# Editing a minibinder against a baseplate J/gp47 family protein

The target is a baseplate J/gp47 family protein from Chlorogloeopsis fritschii.

Target sequence: MDCDAAYLNRRRIVGTRVIVAAPVYVEVSVRAKVQSYPGKNISQVQQQIIQSLNQFFHPLFGGSDGKGWVFGRDVYRSEVLQVIDETPGSDRVLSLELLADGKPQCGNICLGSLGLVAAGQHDITVV

Starting binder sequence: DQELIVLLLEAGPNRLVAVIRDERGGAARVIATRYADGSFRERAEVLRPSSIRITPELMRVIFELAEELQ

Nothing here has been measured in a lab: the structures and the effects on binding are all computed predictions.

## Round 1: Leu9→Val

Leu9, on the binder's first strand, rests against target Leu60. Shortening it to valine is predicted to be neutral, so the starting design remains the incumbent, the best design so far. Valine still reaches Leu60, which probably explains the indifference.

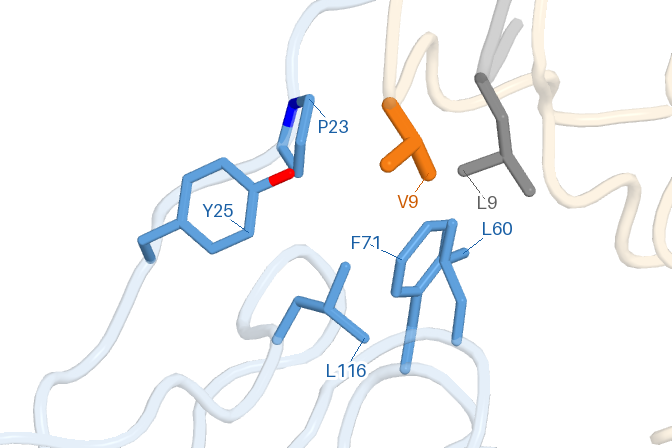
Leu9→Val near target Leu60 and Leu116, with the old side chain in gray, the new one in orange and target residues in blue. Only one of the repeated predictions is pictured each time, with dashes for its possible hydrogen bonds; a bond that most other predictions lack is treated as absent in the text.

## Round 2: Leu7→Tyr/Leu9→Ser/Glu68→Arg

Binder Leu7 touches target Phe71, and Leu9 touches target Leu60. On the binder's helix, Glu68 hydrogen-bonds to target Asn9 and forms a salt bridge with target Arg11. Together the edits are expected to make little difference, and none is kept.

Ser9 lets go of the target and Arg68 only grazes Asn9. These losses may be offset elsewhere: Tyr7 meets target Leu60 and Leu116, and binder Val19 and Arg21 also reach Leu60.

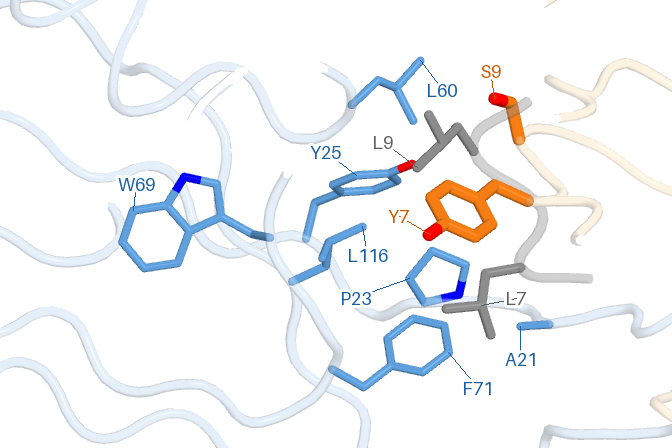
Leu7→Tyr/Leu9→Ser, with target Leu60, Phe71 and Leu116.

## Round 3: Val46→Glu

Val46, on the binder's fourth strand, has no lasting contact with the target. Predicted binding is about the same with glutamate, and the incumbent stays. Binder Arg21 gains a hydrogen bond to the backbone of target Trp69, but Glu46 finds no partner, presumably because it lies outside the interface.

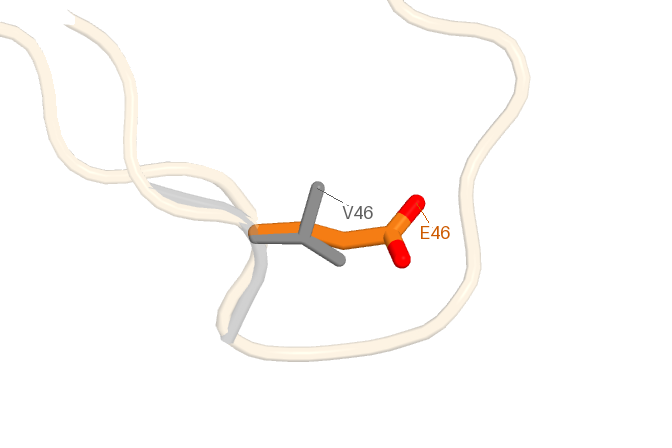
Val46→Glu, with the old binder overlaid on the new pose and no target residue near enough to draw.

## Round 4: Val61→Thr

From the binder's helix, Val61 leans on target Arg11, Ile13 and Val18. Threonine is expected neither to help nor to hurt, and is not adopted. It retains only the Val18 contact, but its valine-like branched shape may make it an adequate substitute.

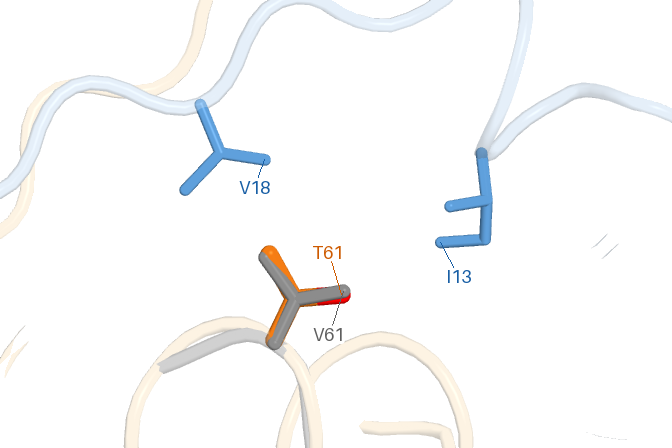
Val61→Thr beside target Ile13 and Val18, with the old binder overlaid on the new pose.

## Round 5: Leu9→Met

Binder Leu9, next to target Leu60, now becomes a longer, more flexible methionine. The edit is predicted to be neutral, so leucine stays. Met9 keeps Leu60 and adds target Pro59 and Leu116; the cost of ordering a flexible chain may cancel the extra packing.

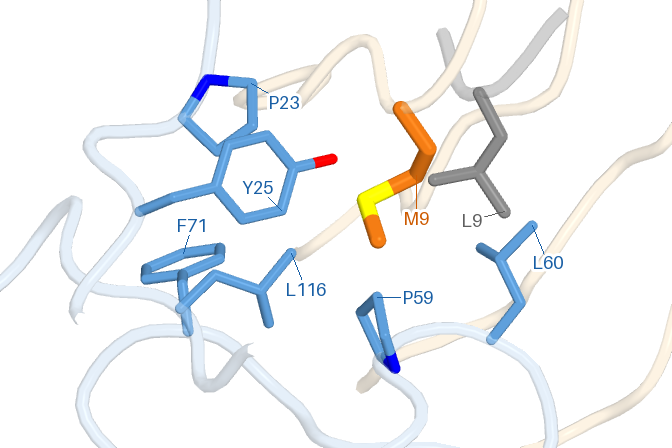
Leu9→Met among target Pro59, Leu60 and Leu116.

## Round 6: Val19→Leu

Val19 sits on the binder's second strand without consistently touching the target. With leucine there, the design is predicted to bind more tightly and becomes the incumbent.

Leu19 reaches target Phe71 and Leu116, so the extra carbon probably closes a gap over this hydrophobic patch. Elsewhere, binder Leu9, Ala27 and Leu47 pick up target Pro23, Val70 and Lys67, respectively.

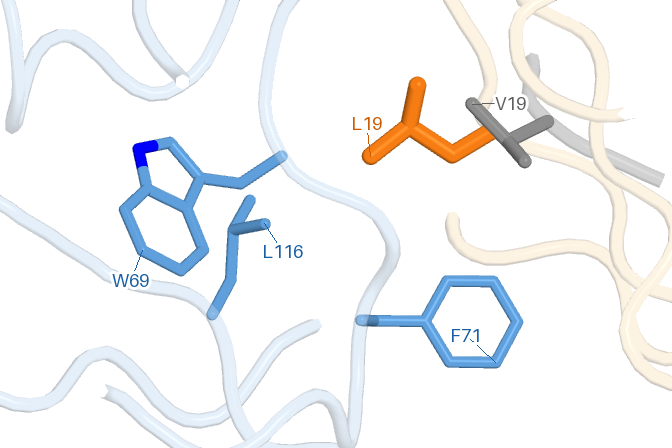
Val19→Leu, with target Trp69, Phe71 and Leu116.

## Round 7: Gln2→Arg

Gln2, at the start of the binder's first strand, makes backbone hydrogen bonds with target Gly15 and Arg17. Arginine is expected to leave binding much as it is, and is not carried forward. The backbone pairing survives, as it needs no particular side chain. Arg2 adds a contact with target Thr16, while binder Leu9 loses target Pro23, perhaps an even trade.

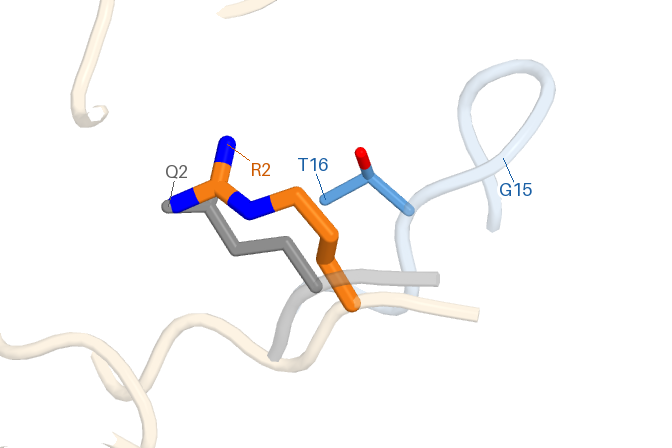
Gln2→Arg next to target Gly15 and Thr16.

## Round 8: Leu47→Glu

On the binder's fourth strand, Leu47 lies against target Lys67 and Val70. The glutamate variant is predicted to bind about as well, leaving the incumbent in place. Glu47 gives up Val70 but stays against Lys67, whose positive charge may compensate, although no salt bridge appears.

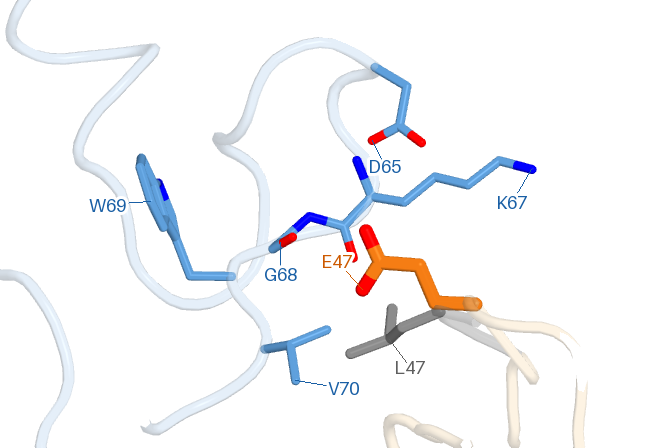
Leu47→Glu by the target loop carrying Asp65, Lys67 and Val70.

## Round 9: Leu7→Val

In the incumbent, binder Leu7 nestles among target Ala21, Ala22, Pro23, Phe71 and Leu114. Valine is predicted to be strongly deleterious and is rejected.

This variant cannot be placed reliably on the target, so its contacts are unknown. Valine may simply be too short for the site, which would fit the tolerance of the larger tyrosine within round 2's combination.

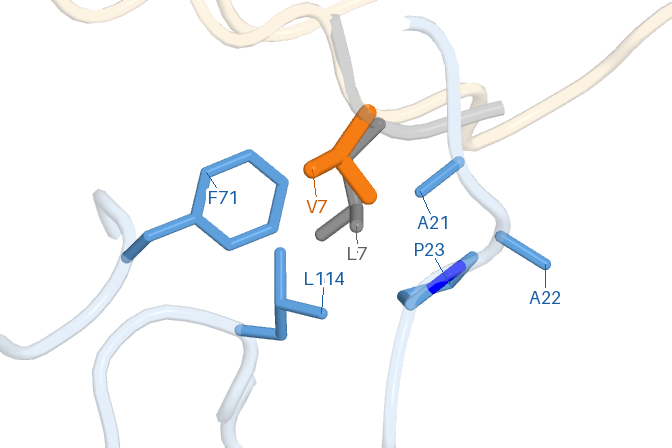
Leu7→Val amid target Ala21, Pro23, Phe71 and Leu114.

## Round 10: Arg29→Asp

Arg29, on the binder's third strand, hydrogen-bonds to the backbone of target Leu60 and Lys67. Aspartate is expected to hurt, so arginine remains.

The modelled complex is too uncertain to read contacts from. A likely cause is that short, negatively charged aspartate cannot donate hydrogen bonds to backbone carbonyls as arginine does.

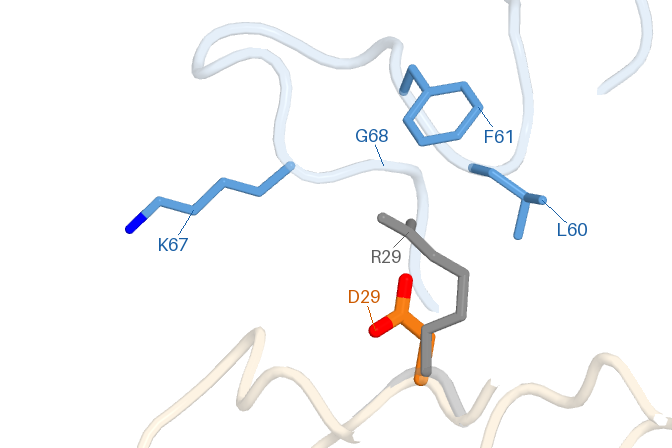
Arg29→Asp, with target Leu60, Phe61 and Lys67.

## Round 11: Gln2→Arg/Glu45→Val/Leu69→Met

Binder Gln2 pairs with the backbone of target Gly15 and Arg17. Glu45, on the binder's fourth strand, brushes target Lys67, and Leu69, near the end of its helix, touches target Val20. The combination is predicted to bind far better, and all three edits enter the incumbent.

Arg2 adds target Thr16, Met69 spans target Val20 and Ala21, and Val45 still only brushes Lys67. Methionine may seat the helix better, and valine generally suits a strand, but such modest contact changes do not explain so large a gain. Gln2→Arg alone looked neutral in round 7, and neither of the other edits can be credited individually.

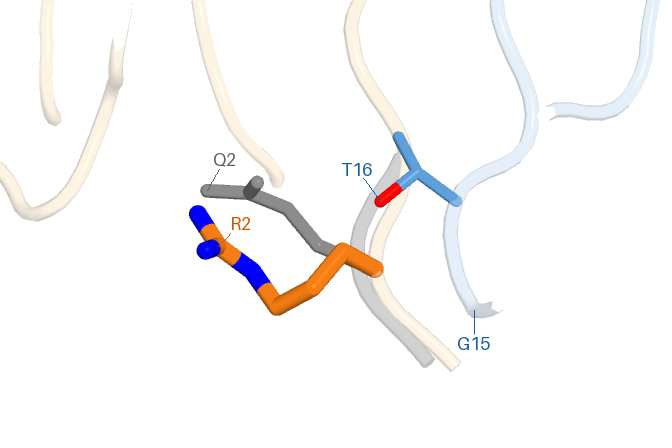
The Gln2→Arg part of the combination, with target Gly15 and Thr16.

## Round 12: Ala27→Met

Small Ala27, on the binder's third strand, touches target Val70. Methionine is expected to hurt badly, and alanine stays.

Met27 reaches target Phe71 as well as Val70, but binder Val17, Leu58 and Leu65 lose target Leu60, Val18 and Asn9, respectively. The added bulk seems to act as a wedge, gaining a local contact while disturbing the fit farther away.

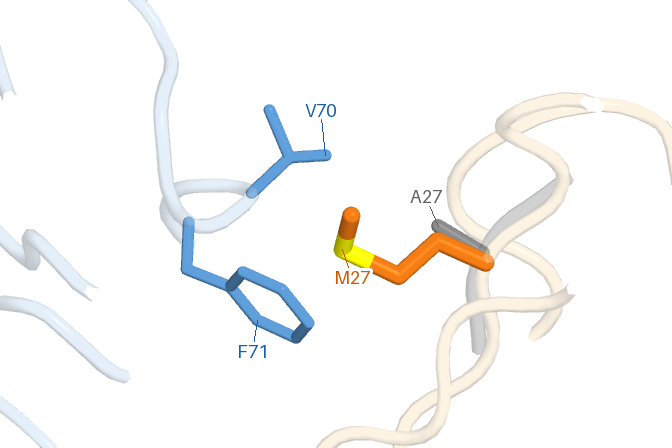
Ala27→Met facing target Val70 and Phe71.

## Round 13: Val61→Thr

This edit returns on the updated incumbent, where binder Val61 again contacts target Arg11, Ile13 and Val18. It is predicted to be neutral, and valine is retained. Thr61 holds Ile13 and Val18, again suggesting that a similar shape is enough here.

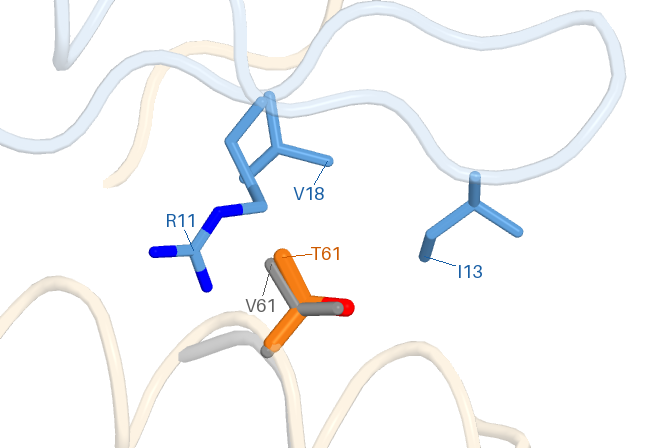
Val61→Thr near target Arg11, Ile13 and Val18.

## Round 14: Leu4→Phe/Leu58→Gly/Glu68→Arg

Binder Leu4 touches target Thr16 and pairs with the backbone of target Arg17 and Ile19. On the binder's helix, Leu58 covers target Ile13 and Val18, while Glu68 bonds with target Asn9 and Arg11. The edited design is predicted to bind much more weakly and is discarded.

Phe4 preserves leucine's contacts, but Gly58 makes none, Arg68 loses both the hydrogen bond and the salt bridge, and binder Val61 slips off target Val18. Glycine is a plausible culprit, since it removes packing and destabilizes helices, and Arg68 was tolerated in round 2's combination. Still, no variant isolates it.

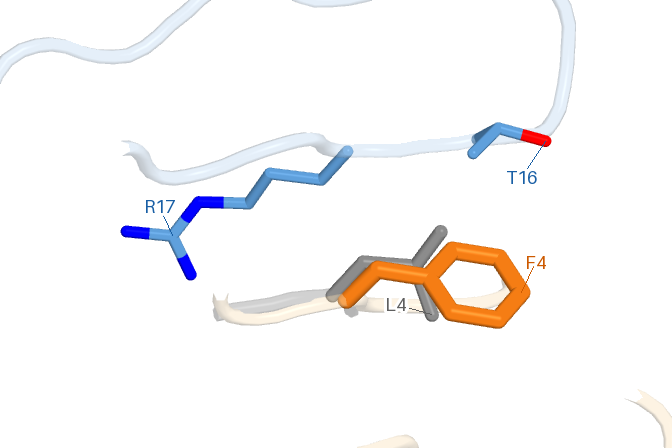
The Leu4→Phe part of the combination, with target Thr16 and Arg17.

## Round 15: Arg29→Phe

Besides its hydrogen bonds to the backbone of target Leu60 and Lys67, binder Arg29 now lies along target Leu60 and Phe61. Phenylalanine is predicted to be strongly deleterious, so the incumbent stands.

Phe29 touches only Leu60, and its ring cannot replace the hydrogen bonds. Binder Ile5 and Leu9 also lose hydrophobic contacts. With both aspartate and phenylalanine disfavored, this site appears to need arginine's mix of reach and hydrogen-bond donors.

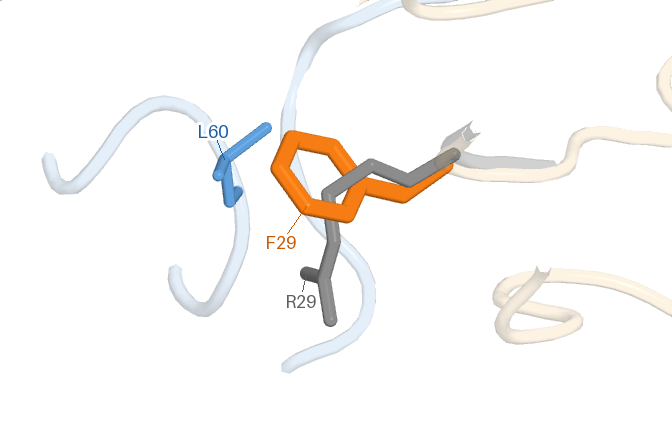
Arg29→Phe beside target Leu60, with the old binder overlaid on the new pose.

## Round 16: Leu9→Val

Binder Leu9 now touches both Leu60 and Leu116 of the target. Trimming it to valine is expected to help, and this design takes over as the incumbent.

Val9 touches only Leu60, so the contacts alone do not explain the gain. The same edit looked neutral in round 1, before binder Leu19 arrived at target Leu116; perhaps a smaller neighbor now relieves crowding. An edit's value can depend on the rest of the sequence.

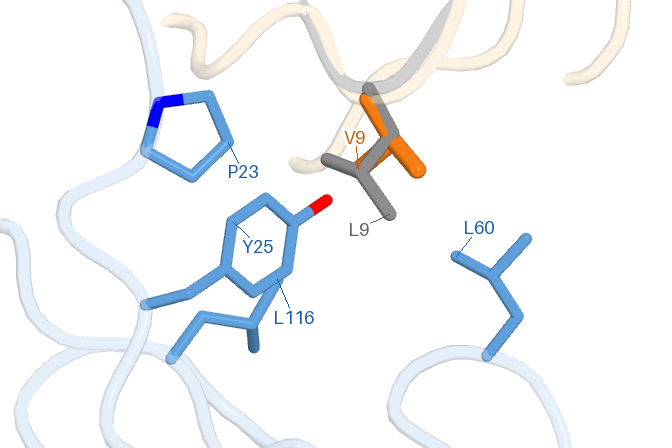
Leu9→Val, with target Pro23, Tyr25, Leu60 and Leu116.

## Round 17: Ile5→Thr

Ile5, on the binder's first strand, meets target Phe71. Little change in binding is predicted with threonine, and isoleucine stays. Thr5 keeps the Phe71 contact, probably because it too is branched, suits a strand and offers a methyl group.

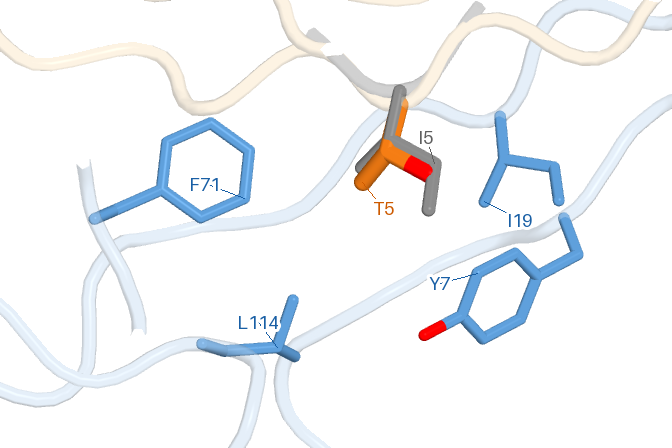
Ile5→Thr among target Tyr7, Ile19, Phe71 and Leu114.

## Round 18: Arg2→Gln/Leu19→Val/Glu57→Ala

Binder Arg2 pairs with the target backbone and touches target Thr16. Binder Leu19 contacts target Leu60, Phe71 and Leu116, while Glu57 on the helix skims target Ile13. This set is predicted to bind worse and is dropped.

Gln2 keeps the pairing but loses Thr16, Val19 retains only Phe71, and Ala57 still skims Ile13. Reduced packing at position 19 is the likeliest cause given round 6, though the other edits may contribute.

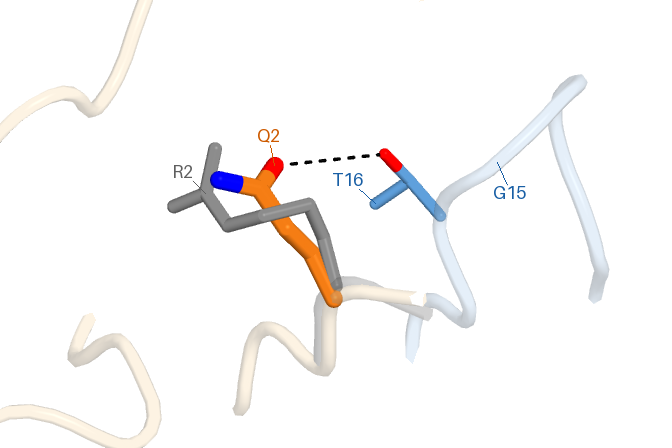
The Arg2→Gln part of the combination, with target Gly15 and Thr16.

## The final design

The best design overall is the incumbent from round 16, carrying Gln2→Arg/Leu9→Val/Val19→Leu/Glu45→Val/Leu69→Met. It is predicted to bind far better than the starting design, and its interface is modelled with confidence.

Final binder sequence: DRELIVLLVEAGPNRLVALIRDERGGAARVIATRYADGSFRERAVVLRPSSIRITPELMRVIFELAEEMQ

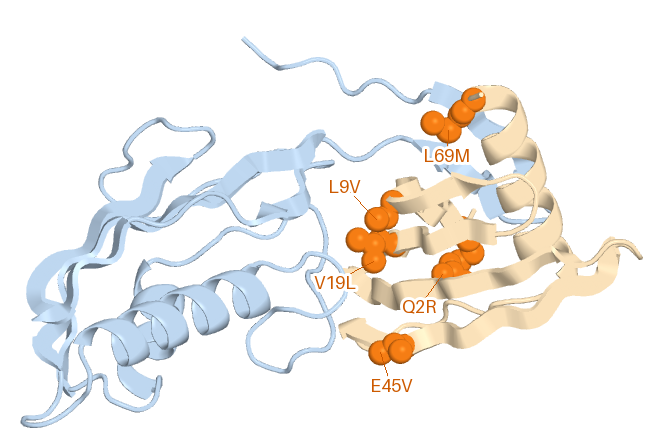
The whole final complex, with the target in pale blue, the binder in pale orange and side chains that differ from the start as orange spheres.

## What this target wants from a binder

The predictions favor a binder that pairs a strand with the target's own. Binder positions 2, 4, 6 and 8 make backbone hydrogen bonds along target Gly15, Arg17, Ile19 and Ala21. Alongside, the binder's helix lays Leu58, Val61, Leu65 and Met69 over the hydrophobic surface around target Val18 and Val20.

They also favor carefully sized hydrophobic side chains around target Leu60, Val70, Phe71, Leu114 and Leu116. On the binder, that means leucine's reach at 7 and 19, a compact valine at 9 once the other retained edits are present, and a small alanine at 27. The key polar side chain is binder Arg29, which hydrogen-bonds to the backbone of a target loop.

The predictions argue against shortening binder positions 7 or 19 to valine, adding bulk at 27, or removing the hydrogen-bond donors at 29. Glycine at 58 is suspect too, though it was tried only in combination. Threonine at 5 or 61 and glutamate at 46 or 47 appear tolerated, with no predicted gain.